# Side-chain changes in a minibinder against a PqqD family protein

The target is a PqqD family protein from Ilumatobacter sp.

Target sequence: MSRGHDGVVTRGRTRRGSDVVWRAVPGFVTVASIDGTSVRASGSATAVWNLLPSADAEPIDVDEIVTRLAAEYRADEDEVRADTLRTLAAWEEIGCAVREP

Starting binder sequence: MIERLTFERFKEFISDFIKAGDLETAEELLEFFIEIITLYLAALAKNSESDEELEEELEEFYEYAKAKLAEVRARLR

Folding the sequences together gives this model.
Amino acid sequence: MSRGHDGVVTRGRTRRGSDVVWRAVPGFVTVASIDGTSVRASGSATAVWNLLPSADAEPIDVDEIVTRLAAEYRADEDEVRADTLRTLAAWEEIGCAVREP
Amino acid sequence: MIERLTFERFKEFISDFIKAGDLETAEELLEFFIEIITLYLAALAKNSESDEELEEELEEFYEYAKAKLAEVRARLR
Repeated sequence: MSRGHDGVVTRGRTRRGSDVVWRAVPGFVTVASIDGTSVRASGSATAVWNLLPSADAEPIDVDEIVTRLAAEYRADEDEVRADTLRTLAAWEEIGCAVREP
Repeated sequence: MIERLTFERFKEFISDFIKAGDLETAEELLEFFIEIITLYLAALAKNSESDEELEEELEEFYEYAKAKLAEVRARLR
């Protein structure tokens, strides 16, 4: 629902892109999309990636990702939310994650 | 952090794992990238607007990865 103002926080849902493959090794995950983009992710980007469902699974609420990461790392939720949104935008820009309304 | 991987950057990562003696990780990454390159080459072969320069770069990297994988496997024996 909304939080009272017209600038209501969207509860977007997210998942991994449908045409990606990936491999986790100690310290990072490498992800490749069918369009030829390959990346290496580490730190919080890996943590977000690990919570993203595969393309054929039910997408996860972004709020759930934030809640889980804040709890796991004992971190401030507002800071985790800002980082999670930035990280998801980066994954989306390269086609490795998809946001659904 | 998300870092885009060029072929040169990937070669650096493989070299680093080899220098550290972690040949098992180097083998895993090489096998994975060979699989990816194979998929990209197959996709380009089906595309009527294929990019010859990209295809040549992928073939060059494929040959590098195969040769390096053979080297790593020989050292693992």

All structures and binding outcomes described here come from computation, and none has been measured.

Round 1. Ile2→Phe + Glu28→Trp is predicted to bind more weakly than the starting design, the initial reference. There, Ile2 on the binder's strand sits among target Val39, Ala45, Ala90 and Trp91, while Glu28 on its second helix forms a salt bridge with target Arg23. The variant has no reliable pose. Crowding by the phenyl ring or loss of the charge could be responsible.

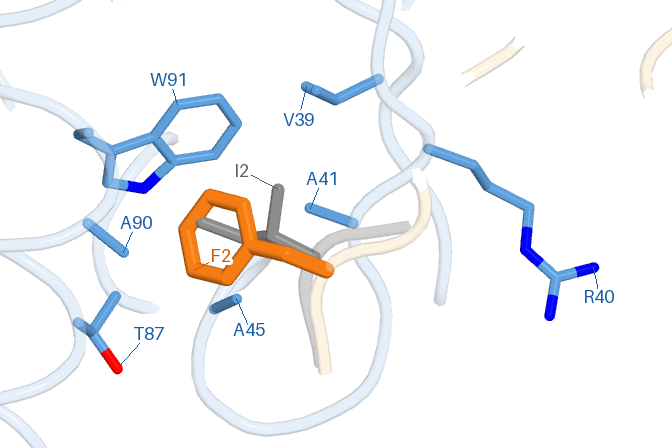
Ile2→Phe near target Val39, Ala45, Ala90 and Trp91, with the old side chain gray, the new one orange and target residues blue. In every panel, a dashed line is a polar contact in that particular model; the text follows the consensus of the predictions, so the two can differ.

Round 2. Met1→Thr + Ile2→Tyr also gives weaker predicted binding. Met1 hydrogen-bonds to target Ser42 backbone to backbone, which threonine could do equally well. The variant cannot be placed with confidence, and a bulky, polar tyrosine in the hydrophobic pocket is a plausible but unisolated cause.

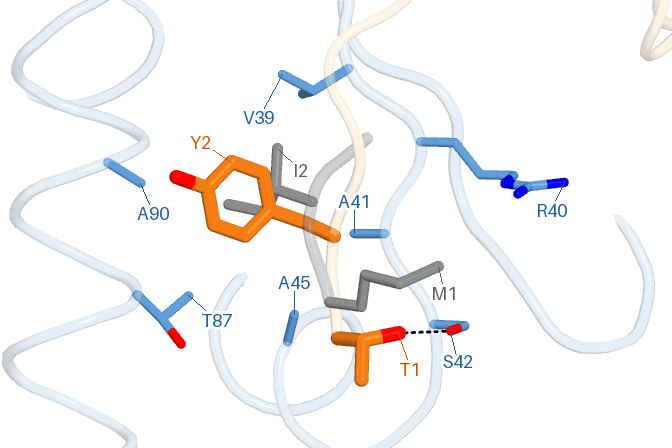
Met1→Thr + Ile2→Tyr beside target Val39, Ser42, Ala45 and Ala90.

Round 3. With Thr25→Met + Glu28→Met + Tyr40→Leu, the binder is predicted to bind more weakly. These second-helix mutations alter the contact with target Val25, remove the charge facing Arg23, and replace a ring that hydrogen-bonds to the target's Ser33 backbone. No dependable pose emerges, and their effects cannot be separated.

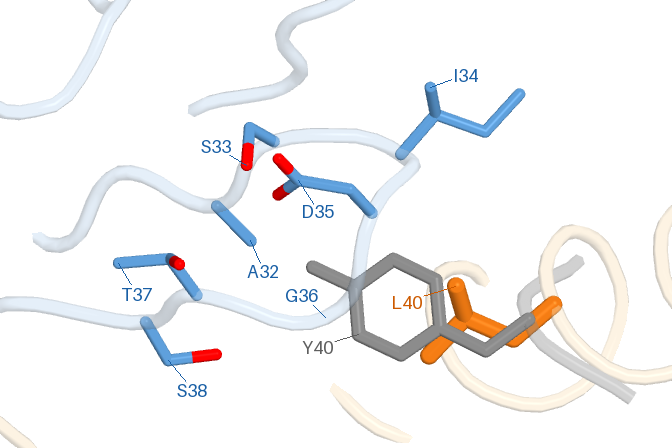
Tyr40→Leu near target Ser33, Ile34 and Gly36.

Round 4. Glu3→Phe + Leu5→Arg + Phe32→Glu weakens predicted binding. In the reference, Glu3 forms a salt bridge with target Arg40, Leu5 lies against Ser38, Val39 and Arg40, and Phe32 covers Val21, Trp22, Arg23 and Thr30. Removing an ion pair while charging two hydrophobic contacts offers several explanations, and the uncertain pose favors none.

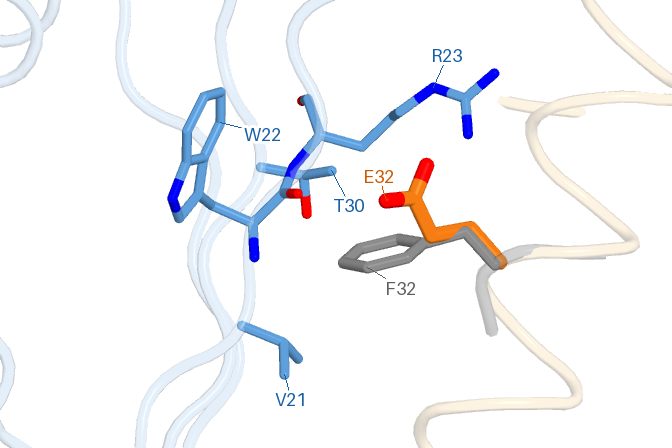
Phe32→Glu, overlaid on the reference pose, with target Val21, Trp22, Arg23 and Thr30.

Round 5. Ile2→Val alone is predicted to bind more weakly, with no convincing placement on the target. Valine keeps the branching of isoleucine but is one carbon shorter, so it may underfill the pocket by target Ala90 and Trp91. Together with the aromatic variants, this suggests a narrow size preference.

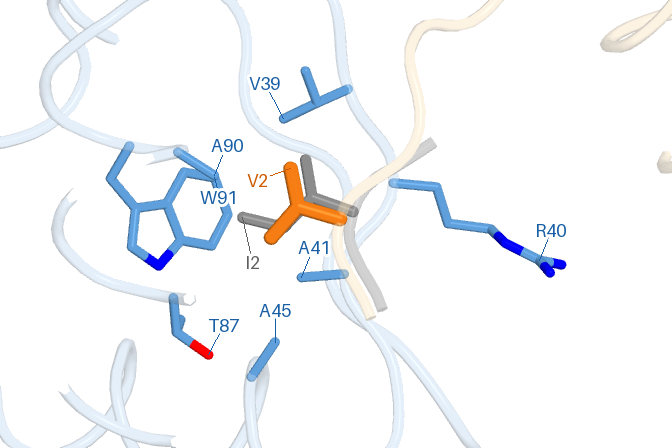
Ile2→Val among target Val39, Ala45, Ala90 and Trp91.

Round 6. Tyr40→Leu, now by itself, lowers predicted affinity and leaves the pose unresolved. Tyrosine rests on target Ser33, Ile34 and Gly36 and hydrogen-bonds to the Ser33 backbone. Leucine has neither a flat ring nor a polar group, and either absence may matter.

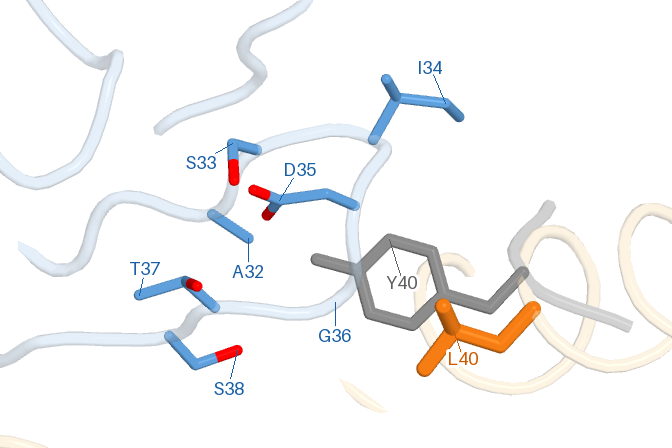
Tyr40→Leu alongside target Ser33, Ile34 and Gly36.

Round 7. Phe32→Leu + Tyr40→Trp is predicted to bind more weakly. Leucine offers less surface to the target patch around Val21 and Trp22, whereas tryptophan retains a ring and a hydrogen-bond donor for the Ser33 region. Without a trustworthy pose, neither mutation can be blamed individually.

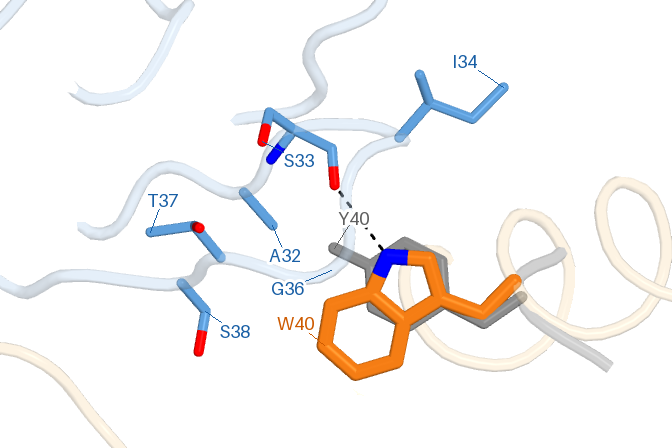
Tyr40→Trp near target Ala32, Ser33, Ile34 and Gly36.

Round 8. Leu29→Arg reduces predicted affinity. This second-helix leucine touches target Val25 and Phe28. The variant finds no assured binding mode, perhaps because it puts a positive charge on a hydrophobic patch close to target Arg23.

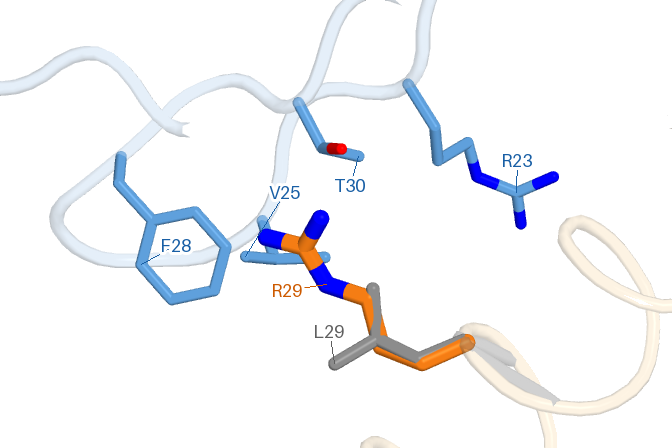
Leu29→Arg, overlaid on the reference pose, with target Arg23, Val25 and Phe28.

Round 9. Glu28→Asp is predicted to bind more tightly and becomes the reference. The shorter acid keeps the salt bridge to target Arg23 but no longer lies against it. Elsewhere, binder Glu3 gains packing against target Arg40, and binder Phe13 against Phe28. A small shift in seating may therefore contribute more than the ion pair itself.

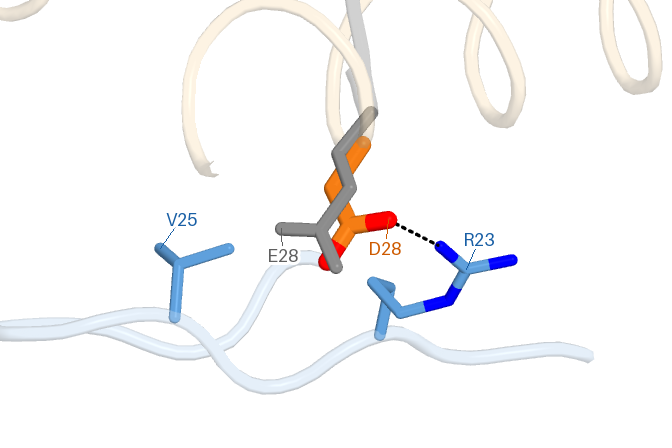
Glu28→Asp with target Arg23 and Val25.

Round 10. Leu39→Met + Tyr40→Trp tightens predicted binding, and both are carried forward. Leu39 has no consistent target contact, but flexible methionine reaches Val21, Ser33 and Ile34. Tryptophan keeps tyrosine's bond to the Ser33 backbone, drops one to Thr37, and extends its packing from Gly36 to Ile34 and Ser38. Binder Ala43 also meets Ile34 and Asp28 bonds to the Arg23 backbone, although Glu3 loses its packing on Arg40. Broader coverage probably explains the gain, and tryptophan's presence here casts suspicion on Phe32→Leu in round 7.

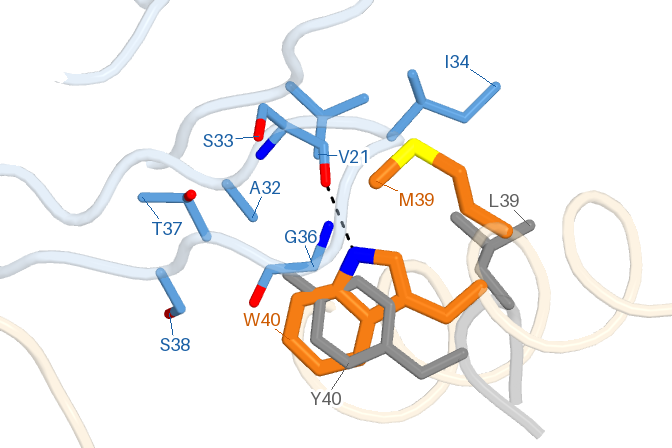
Leu39→Met + Tyr40→Trp against target Val21, Ser33, Ile34, Gly36 and Ser38.

Round 11. Arg4→Val is predicted to bind more weakly. This strand arginine only grazes target Thr37, Ser38, Val39 and Ile94, and valine grazes just Ser38 and Val39. Binder Ala43 also loses touch with target Ile34. Such marginal changes do not clearly explain the result.

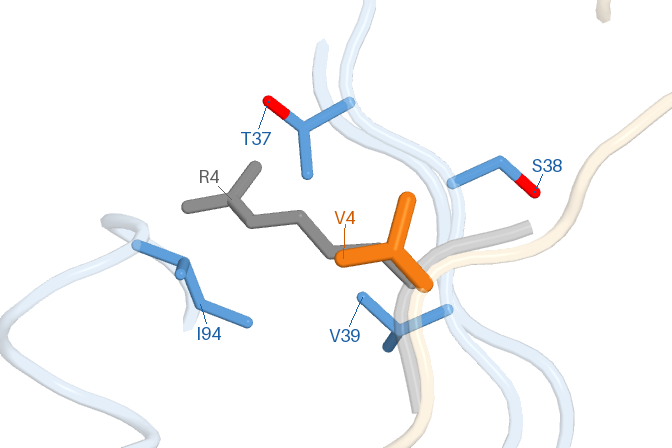
Arg4→Val near target Thr37, Ser38, Val39 and Ile94.

Round 12. Tighter binding is predicted for Phe13→Ile, which enters the reference. On the binder's first helix, phenylalanine by now contacts only target Arg40, whereas isoleucine contacts both Arg40 and Phe28. The compact, branched side chain seems to fit better between them.

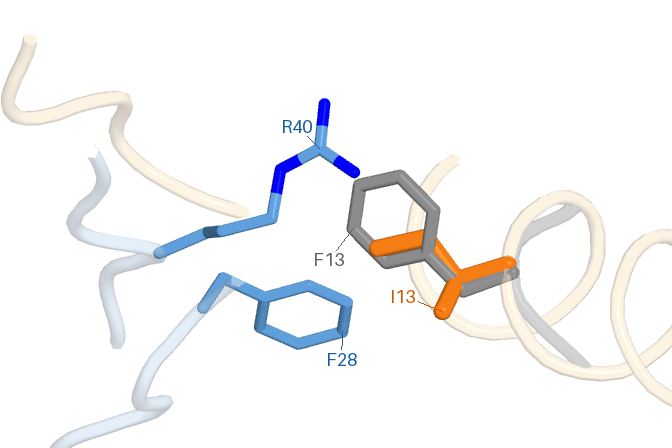
Phe13→Ile with target Phe28 and Arg40.

Round 13. Glu3→Asp + Ala43→Glu is predicted to bind much more weakly. Aspartate retains the backbone bond and salt bridge to target Arg40, and Glu43 still touches Ile34, but binder Ile13 loses contact with Arg40. The shorter acid may reposition that arginine, or the new charge may sit poorly against hydrophobic Ile34.

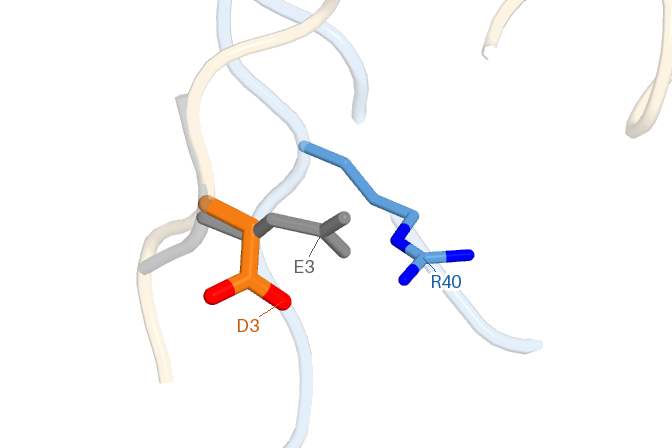
Glu3→Asp facing target Arg40.

Round 14. Leu5→Phe sharply weakens predicted binding. In the loop following the binder's strand, phenylalanine still touches target Val39 and Arg40 but stops packing against Ser38, where a hydrogen bond remains but is no longer backbone to backbone. The ring may disturb the strand pairing, though the visible change is small for so large a loss.

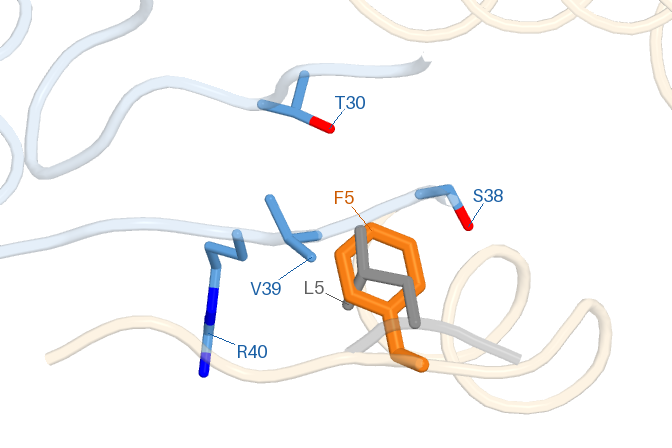
Leu5→Phe near target Thr30, Ser38, Val39 and Arg40.

Round 15. Arg9→Asp + Leu54→Lys is predicted to bind more tightly, and the pair is kept. Arg9, on the first helix, places a positive charge near target Arg40. Aspartate removes it without making a lasting contact. Position 54, on the third helix, stays clear of the target before and after. Relief of repulsion is the likeliest explanation, although it is not isolated, and the gain comes despite binder Leu5 losing its packing on Ser38.

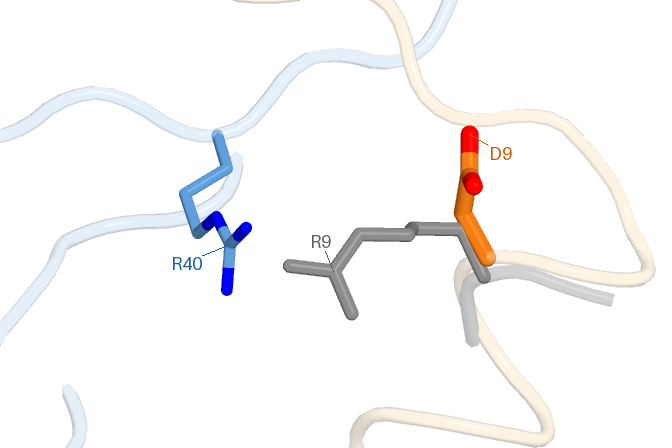
Arg9→Asp and target Arg40.

Round 16. Phe10→Gln + Glu35→Gln + Ile36→Val improves predicted affinity and gives the next reference. Gln10 replaces ring packing on target Ser38 with a hydrogen bond. Gln35 gives up a salt bridge to Arg23, only brushing it and Val21, while Val36 preserves the contact with Ala32. Binder Arg4 loses a hydrogen bond to target Thr37. A polar partner may suit Ser38, but the credit belongs to the group.

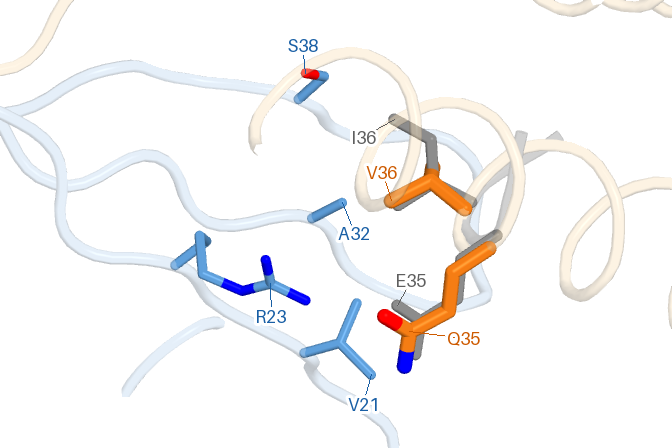
Glu35→Gln + Ile36→Val with target Val21, Arg23, Ala32 and Ser38.

Round 17. Met1→Lys leaves predicted binding essentially unchanged and is not retained. Both residues make the same backbone hydrogen bond to target Ser42, which suggests that this terminal position contributes mainly through its main chain.

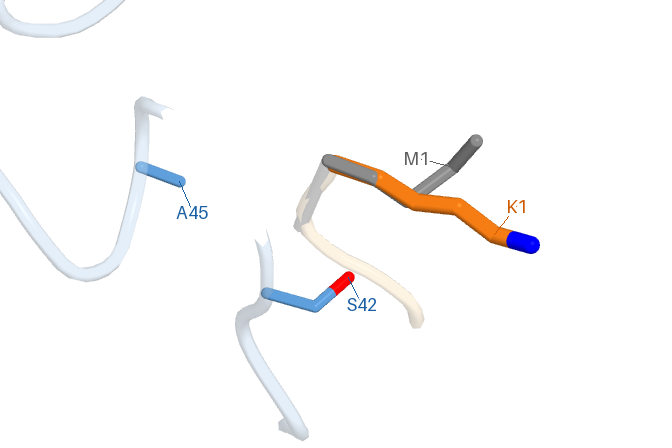
Met1→Lys beside target Ser42 and Ala45.

Round 18. Met1→Tyr + Met39→Ser is predicted to bind far more weakly. Tyr1 keeps the backbone bond to target Ser42, but serine loses methionine's contacts with Val21, Ser33 and Ile34. Binder Trp40 trades target Ser38 for Ala32, Ala43 leaves Ile34, and Lys54 gains a bond to the target's Asp35 backbone. Lost hydrophobic coverage at position 39 is the more probable cause, though it is not tested alone.

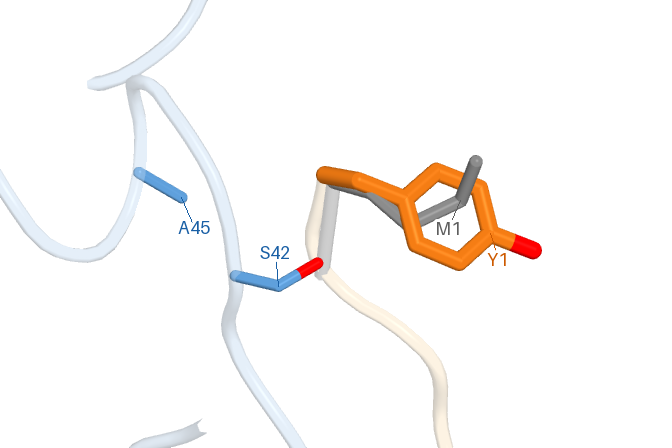
Met1→Tyr beside target Ser42 and Ala45.

Round 19. With Arg4→Ala + Asp28→Glu, predicted binding is about the same, so the reference stands. Alanine only skims target Ser38 and Val39. Glutamate loses aspartate's packing and salt bridge with Arg23, making glancing contact with Arg23, Ala24 and Val25. The advantage of aspartate in round 9 may depend on context, or the two mutations may offset each other.

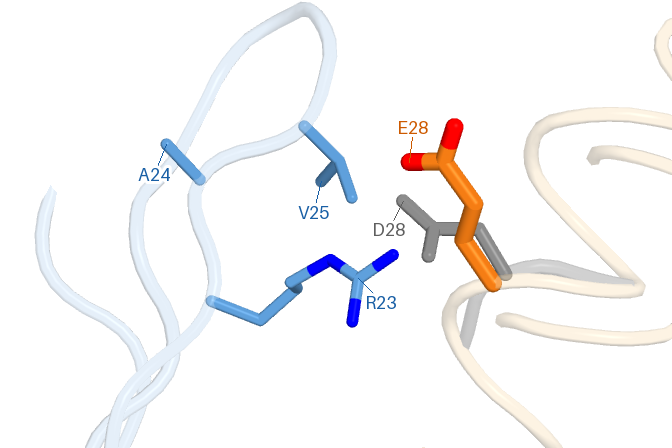
Asp28→Glu near target Arg23, Ala24 and Val25.

The best design is the reference from round 16, which has a confidently modelled interface and is predicted to bind far more tightly than the start. It carries Arg9→Asp + Phe10→Gln + Phe13→Ile + Glu28→Asp + Glu35→Gln + Ile36→Val + Leu39→Met + Tyr40→Trp + Leu54→Lys.

Final binder sequence: MIERLTFEDQKEIISDFIKAGDLETAEDLLEFFIQVITMWLAALAKNSESDEEKEEELEEFYEYAKAKLAEVRARLR

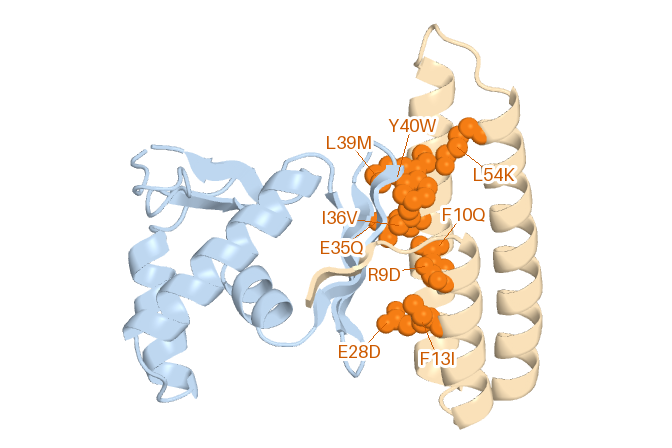
The whole final complex, with the target pale blue, the binder pale orange and side chains that differ from the start as orange spheres.

The predictions favor a binder whose first residues pair with the target's backbone at Ser38, Arg40 and Ser42, with isoleucine at position 2 filling the pocket by Trp91 and leucine at position 5. Around target Arg40, they favor glutamate at binder position 3, isoleucine at 13 and no positive charge at 9. Glutamine at 10 suits target Ser38.

Along the second helix, the preferred designs have leucine at 29 against target Val25, phenylalanine at 32 over Val21 and Trp22, methionine at 39 reaching Ile34, and a hydrogen-bonding aromatic at 40 for the Ser33 backbone. Position 28 stays acidic near target Arg23, although its salt bridge may be dispensable.

The changes to avoid are valine at 2 or 4, phenylalanine at 5, arginine at 29 and leucine at 40. On the less certain evidence of combined mutations, the predictions also disfavor aromatics at 2, replacing Phe32, serine at 39, and Asp3 together with Glu43.